The starting design was a 64-residue minibinder with three helices, modelled against the CRISPR-associated exonuclease Cas4 from Thermoproteus tenax.

Target sequence: MSLCINPSLIRQYLYCPMAAYYIAAGAPEPPTLRMQRGREIQQEAAQAAAKALGAERAEYSVHITAPPLCGTVDAVLWINGRPSPLEVKAAARPRRIPIHHKAQAAAYIAMVQRAYGRAVATAYIYYAESGQIAQIRMAKDLQELLNYAVSRLQQILQGKPPVLNPNPAKCQNCWYRKWCSHLPTTVEKI

Starting binder sequence: SKEEIMRAFKKRLLLLIKRMREAGLDNDDDDDLKIFRELKKYFAKNYPGVSPSEVYRLFFYFSN

Structure prediction before any mutation:
Amino acid sequence: MSLCINPSLIRQYLYCPMAAYYIAAGAPEPPTLRMQRGREIQQEAAQAAAKALGAERAEYSVHITAPPLCGTVDAVLWINGRPSPLEVKAAARPRRIPIHHKAQAAAYIAMVQRAYGRAVATAYIYYAESGQIAQIRMAKDLQELLNYAVSRLQQILQGKPPVLNPNPAKCQNCWYRKWCSHLPTTVEKI
Amino acid sequence: SKEEIMRAFKKRLLLLIKRMREAGLDNDDDDDLKIFRELKKYFAKNYPGVSPSEVYRLFFYFSN
Repeated sequence: MSLCINPSLIRQYLYCPMAAYYIAAGAPEPPTLRMQRGREIQQEAAQAAAKALGAERAEYSVHITAPPLCGTVDAVLWINGRPSPLEVKAAARPRRIPIHHKAQAAAYIAMVQRAYGRAVATAYIYYAESGQIAQIRMAKDLQELLNYAVSRLQQILQGKPPVLNPNPAKCQNCWYRKWCSHLPTTVEKI
Repeated sequence: SKEEIMRAFKKRLLLLIKRMREAGLDNDDDDDLKIFRELKKYFAKNYPGVSPSEVYRLFFYFSN
């Protein structure tokens, strides 16, 4: 069976391999903006971002299958005749964009590039709580990171257990803390 | 030992962050990717017994 990796799974894997393992085993993902606030509000946010970026046109909630990747991108924005993915996050823009958010964006770039047959250099992240936009540029090091994450995720989806290296600081606030059997001893179980 | 490798990684990571801040290159667009690239180079040269996969794991262990 050909396995398909959603870009959110790449973000989760790079945060912690156990999160990706639990999702692969059927556990729910952390809530998205759509799950928290509904589809209409998520699309309104994407439309605001499209206007702010001066997109010539936009497509919303675009379903792409580009093996080994698949999923729905919140929008595809057309700027200077080129398509770019846009993701909406239910958060304020962080001072530094986490590298696992950049890797997720890179996955969307790869998907749009394959689906549209056009070069895609840039993804956008709209942080709905602060109204701010980040631009993520595909580069060689980011492409290598994406390839690494995809390779590791394919093994996990085929049943290979992840290599564990729990970080107590991350585990303390992890969505899967309640169910995780690999918590460091310094992290309180609930 | 794994503990020695973790200490060396953390030390090098903190050094690279410090150098980036001192040079005024703490632009949040590319700074962590540049640090990651330098860590890959450093470990390939100085710790060849450490696999590239381990370097990726250590980077994400210490990153937020």

An acidic stretch leading into the binder's second helix faced the target's Arg93, Arg96 and Lys102. Further along, binder Leu33 lay against target Ile99 and Leu142, and binder Lys40 paired with target Asp141 and Glu144. The third helix set aromatic side chains against target Leu14, Ile99, Leu145, Tyr148 and the loop around Pro166.

All structures and outcomes here are computed predictions, plausible but untested by experiment. Each design was made from the baseline, the best design up to that point, and compared with it.

## Design 1: D28E and Y61N

Binder Asp28 had formed a salt bridge with target Arg93, while binder Tyr61 lay along target Asn165, Pro166 and Asn167. With D28E and Y61N, the design ranked about the same, and neither mutation was kept. Its pose was too uncertain to show what the new residues did.

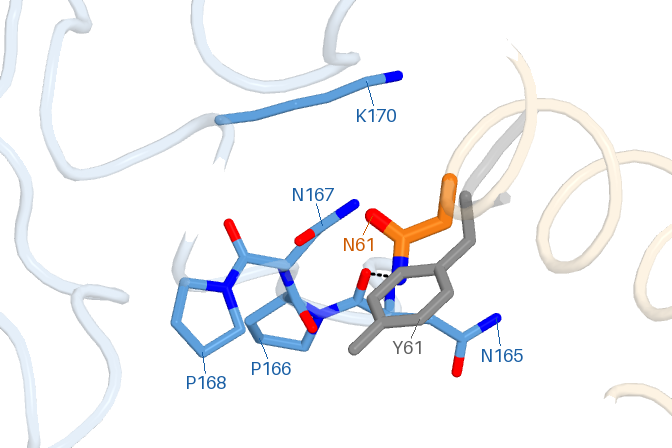
Y61N beside target Asn165, Pro166 and Asn167, with the old side chain in gray, the new one in orange and target residues in blue. The close-ups each come from a single predicted structure, whose polar contacts are dashed; some don't hold up in repeat predictions, and the text doesn't count them.

## Design 2: D29V and Y56W

D29V replaced a loop residue hydrogen-bonded through backbone to target Lys102, and Y56W enlarged a third-helix ring resting on target Leu145 and Tyr148. The pair was predicted to impair binding and was dropped. No reliable pose emerged, so lost negative charge and added bulk were only possible causes.

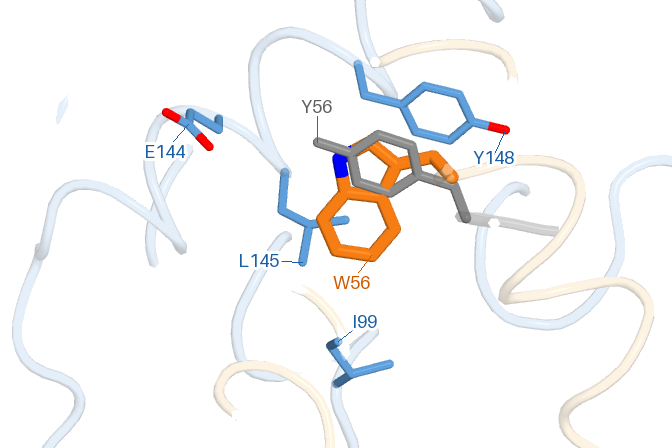
Y56W with target Ile99, Glu144, Leu145 and Tyr148.

## Design 3: D31Q

D31Q removed the charge from a second-helix residue that had formed a salt bridge with target Arg96. This design was a better predicted binder and became the baseline. Binder Gln31 hydrogen-bonded to the same arginine, and binder Asn27 gained a hydrogen bond to target Arg95. The longer, neutral side chain may have let the neighboring loop settle more favorably.

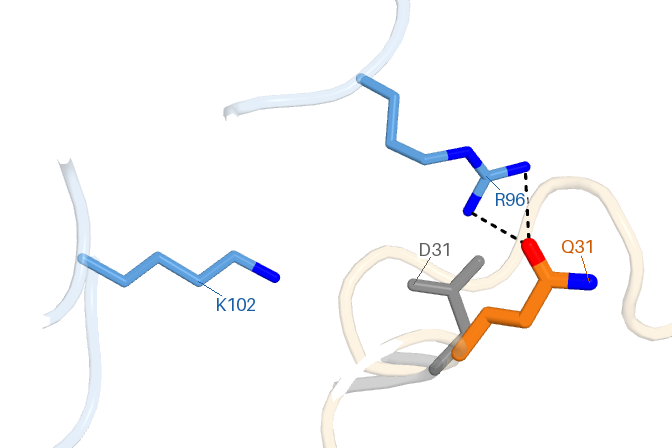
D31Q with target Arg96 and Lys102.

## Design 4: D26W and K40Y

D26W altered a loop residue with a backbone hydrogen bond to target Arg96, and K40Y replaced the lysine bridging target Asp141 and Glu144. The design ranked far lower and was discarded. It could not be placed with confidence. Tyrosine cannot form those salt bridges, a plausible cost, although the tryptophan may also have contributed.

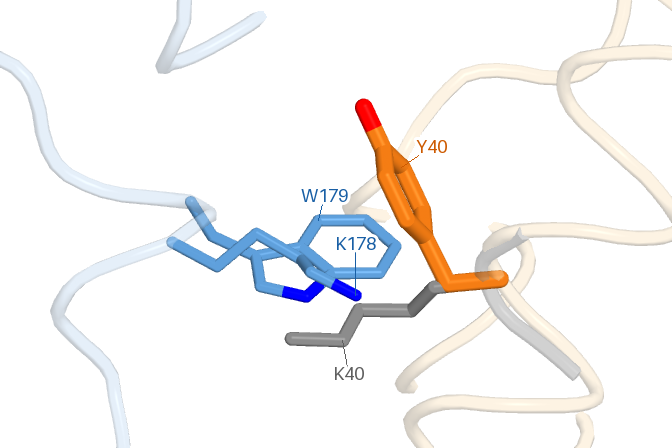
K40Y near target Lys178 and Trp179, with the old binder overlaid on the new pose.

## Design 5: D28S

In the baseline, the binder's loop residue Asp28 only grazed target Arg96. D28S left predicted binding essentially unchanged and was not kept. Serine found no lasting partner and, although contacts shifted elsewhere, the aspartate appeared to have contributed little.

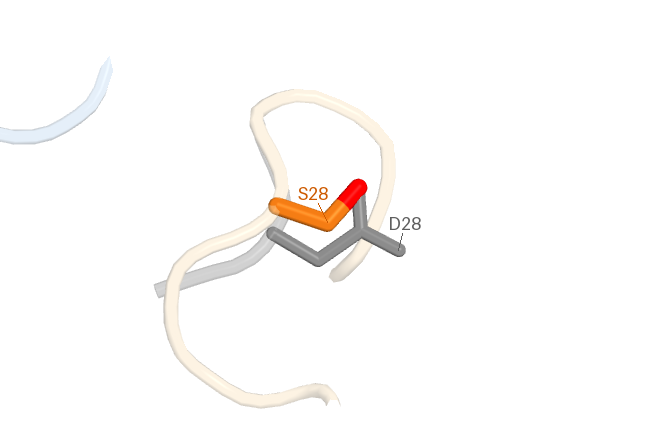
D28S, with no target residue near enough to be drawn.

## Design 6: D26K and N64Q

D26K reversed the charge of the residue hydrogen-bonded through backbone to target Arg96, and N64Q lengthened the binder's last residue, which had brushed target Ala169. The design ranked level with the baseline, which stayed. Binder Lys26 had no stable contact, whereas Gln64 hydrogen-bonded to target Leu14, Tyr15, Asn165 and Lys170. Gains and losses may have cancelled.

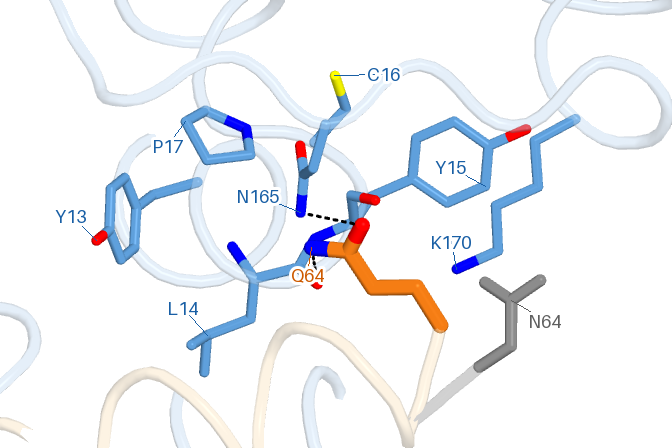
N64Q near target Leu14, Tyr15, Asn165 and Lys170, with the old binder overlaid on the new pose.

## Design 7: N27E and F60I

N27E added a charge to the loop residue hydrogen-bonded to target Arg95. F60I replaced a third-helix ring packed against target Leu14, Ile99 and Leu145. The design was predicted to bind far more tightly, and both mutations were carried forward.

Binder Glu27 formed a salt bridge with target Arg95, while binder Ile60 kept both leucine contacts and reached target Tyr148 in place of Ile99. Charge pairing and a better fit of the compact, branched side chain could each have helped, but their shares could not be separated.

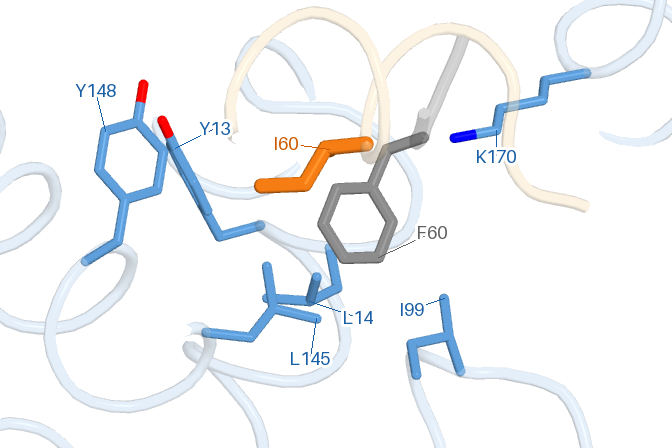
F60I among target Leu14, Ile99, Leu145 and Tyr148.

## Design 8: P52K and R57D

P52K and R57D both lay in the binder's third helix, where Pro52 had no regular partner and Arg57 only skimmed target Tyr148, Val163 and Asn165. Together they were predicted to improve binding, and this became the baseline.

Binder Asp57 hydrogen-bonded to target Tyr148 and touched Leu164, and binder Ile60 gained contact with target Tyr13 and Pro17. The shorter aspartate may have let the helix seat more closely. Lys52 made no steady contact, but replacing proline could also have affected the helix.

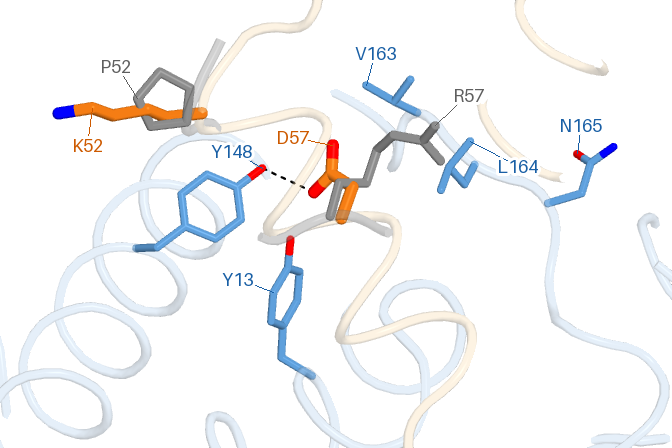
R57D and P52K with target Tyr13, Tyr148 and Leu164.

## Design 9: L33H and I60W

L33H put a polar ring where leucine had touched target Ile99, Asp141 and Leu142. I60W enlarged the residue nestled among target Tyr13, Leu14, Pro17, Leu145 and Tyr148. The result was a far poorer predicted binder and was dropped. It had no trustworthy pose, but polarity at one largely hydrophobic site and crowding at the other were plausible causes.

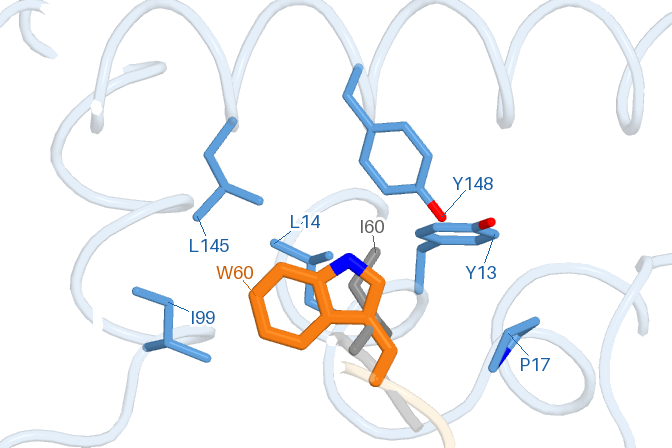
I60W among target Tyr13, Leu14, Pro17, Leu145 and Tyr148.

## Design 10: D26W and I60Q

D26W again changed the loop residue beside target Arg96, this time with I60Q in the hydrophobic patch around target Leu14 and Leu145. The design was predicted to bind more weakly and was set aside. Binder Trp26 lay against target Arg96. Binder Gln60 hydrogen-bonded to the backbone of target Leu14 and Tyr15 but lost Tyr13, Leu145 and Tyr148, suggesting that polar bonds did not repay the lost packing.

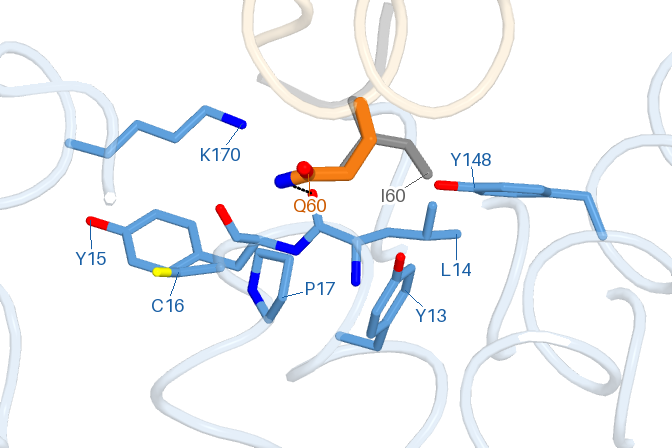
I60Q with target Leu14, Tyr15, Pro17 and Lys170.

## Design 11: Y56F and I60V

Y56F removed the hydroxyl from a residue hydrogen-bonded to target Glu144, and I60V trimmed the side chain in the hydrophobic patch. The ranking hardly moved, and the baseline stood. Binder Val60 lost target Tyr13, Leu145 and Tyr148, but binder Phe56 touched all three, so one residue may have compensated for the other.

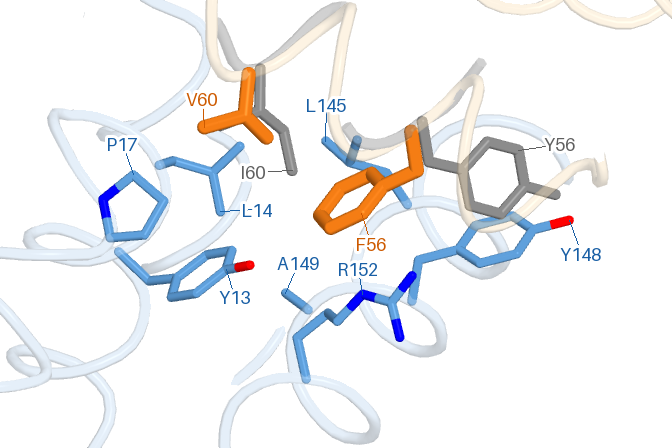
I60V and Y56F with target Tyr13, Leu14, Leu145 and Tyr148.

## Design 12: R37N and K40R

R37N and K40R changed two second-helix residues that both formed salt bridges with target Asp141, the lysine also reaching Glu144. This design ranked lower and was not kept. Binder Arg40 preserved both of its bridges, whereas Asn37 merely touched target Asp141. The lost charge pair was a likely cause, though neither mutation was tested alone.

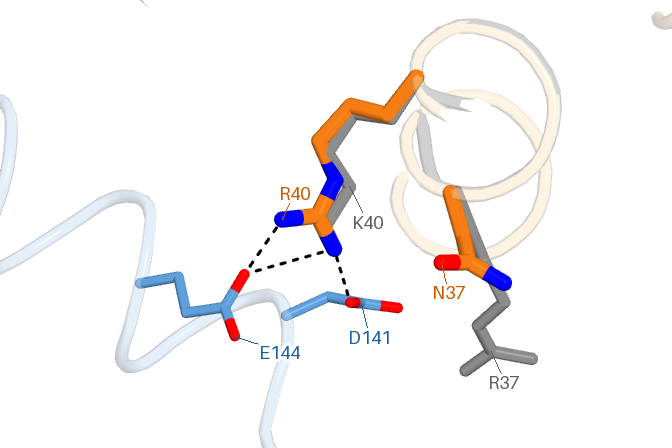
K40R and R37N with target Asp141 and Glu144.

## Design 13: K10Y and Y56K

K10Y changed a first-helix residue with no lasting target contact, and Y56K replaced the tyrosine touching target Glu144 and Tyr148. Predicted binding was similar, so the baseline was retained. Binder Tyr10 reached target Ile190, while binder Lys56 formed a salt bridge with target Glu144 and still lay against Tyr148. Lysine's long chain and charged tip apparently covered both roles of the tyrosine.

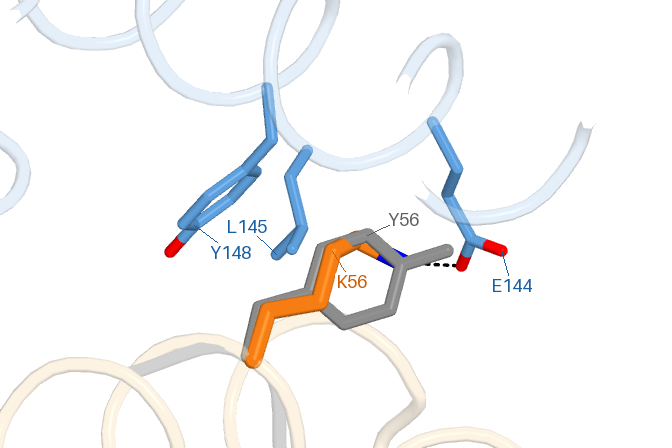
Y56K with target Glu144, Leu145 and Tyr148.

## Design 14: Q31R

Q31R placed a positive charge where glutamine had hydrogen-bonded to target Arg96. The design ranked about the same and was not adopted. The two arginines touched despite their like charges, while binder Asp26 gained salt bridges with target Arg95 and Arg96, perhaps offsetting the repulsion.

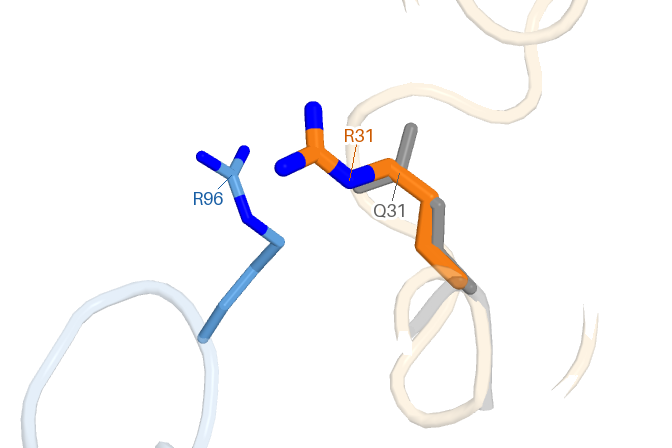
Q31R with target Arg96.

## Design 15: K40N and N64E

K40N removed the lysine paired with target Asp141 and Glu144, and N64E altered the terminal residue lightly touching target Tyr15, Pro98, His100 and Lys170. The combination was predicted to impair binding and was dropped. Binder Asn40 held no steady contact and Glu64 remained peripheral, making the missing salt bridges the likelier explanation.

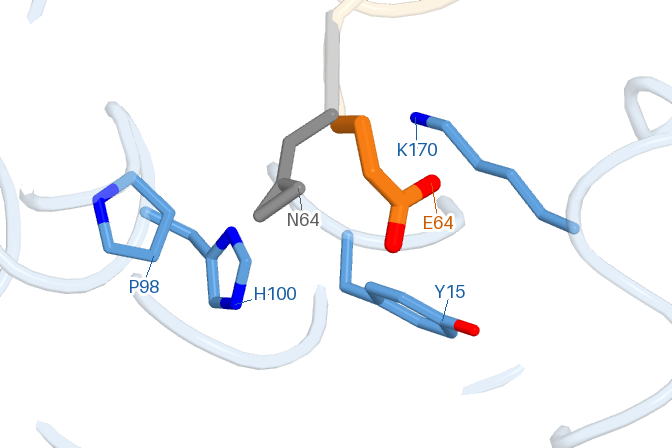
N64E with target Tyr15, Pro98, His100 and Lys170.

## Design 16: S53N

S53N enlarged a third-helix residue that touched target Tyr148 and made a backbone hydrogen bond to it. The mutation was neutral for predicted binding and was not kept. Asparagine retained the packing without the hydrogen bond, which suggested that the bond mattered little.

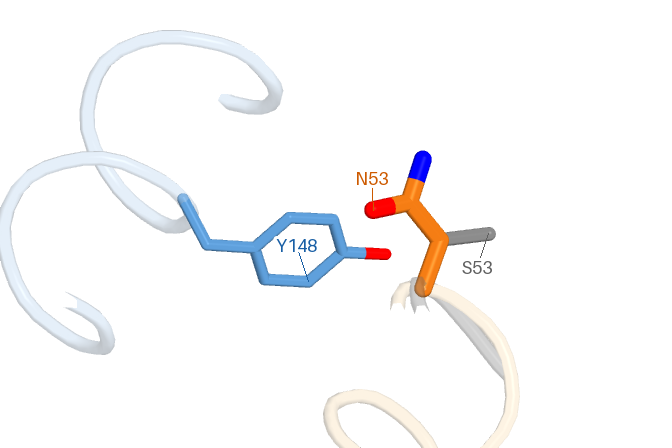
S53N with target Tyr148.

## Design 17: D26E and N64Q

D26E lengthened the acid hydrogen-bonded through backbone to target Arg96, and N64Q extended the loosely held terminus near target His100. The design ranked alongside the baseline and did not replace it. Binder Glu26 added a salt bridge with target Arg96, and binder Gln64 made a backbone hydrogen bond to target His100. These contacts did not explain the lack of gain.

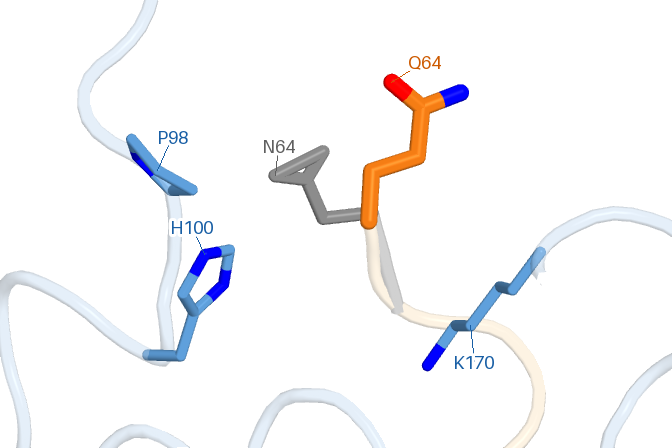
N64Q with target Pro98, His100 and Lys170.

## Design 18: E27W and N64S

E27W replaced the glutamate paired with target Arg95, and N64S shortened the terminal side chain near target Pro98 and His100. Predicted binding was again little changed, and the baseline remained. Both new residues only brushed the target, but binder Asp26 took over the salt bridge with target Arg95, possibly cushioning the loss.

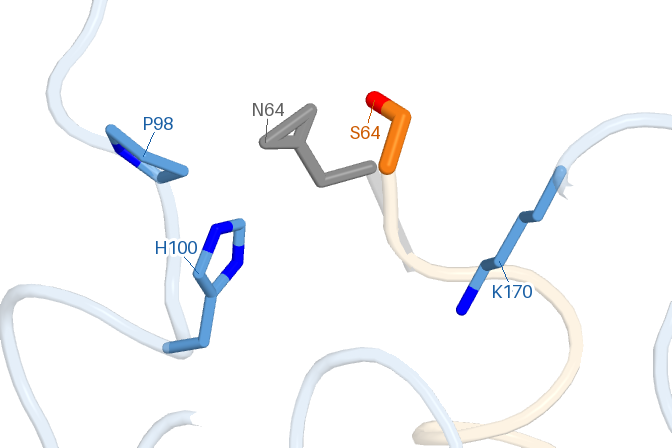
N64S with target Pro98, His100 and Lys170.

## What the predictions favored

The best design overall was design 8, which carried D31Q, N27E, F60I, P52K and R57D. It ranked far higher than the start, and its interface was predicted with confidence.

Final binder sequence: SKEEIMRAFKKRLLLLIKRMREAGLDEDDDQDLKIFRELKKYFAKNYPGVSKSEVYDLFIYFSN

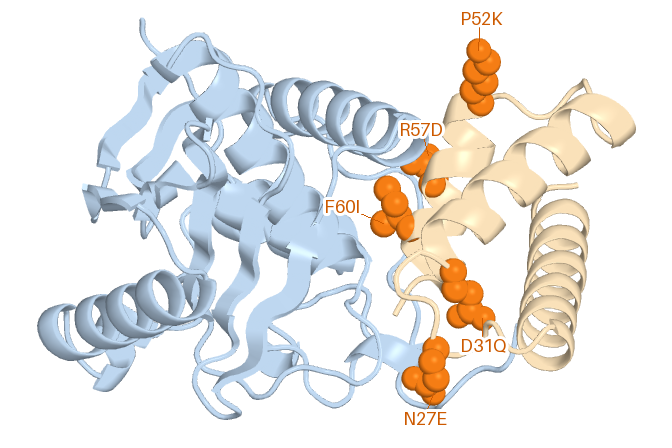
The final complex, with the target in pale blue, the binder in pale orange and side chains that differ from the start as orange spheres.

The predictions favored a compact hydrophobic residue at binder position 60, facing target Tyr13, Leu14, Pro17, Leu145 and Tyr148. Isoleucine suited it, and valine was tolerated alongside Phe56. Binder Leu33, Phe36 and Phe59 extended the packing, Tyr61 lay along the target's Pro166 loop, and a short hydrogen-bond acceptor at position 57 engaged target Tyr148.

They also favored positive side chains at binder positions 37 and 40, opposite target Asp141 and Glu144, and an acidic stretch facing target Arg93, Arg95, Arg96 and Lys102. Within that stretch, glutamine was preferred to aspartate at position 31, the only gain traced to a single mutation. Binder positions 28, 53 and 64 tolerated changes but offered no clear gain.

The changes to avoid, each seen only in a paired mutation, were a very bulky or polar residue at binder position 60, histidine at 33, loss of positive charge at 37 or 40, valine at 29, and tryptophan at 26 or 56.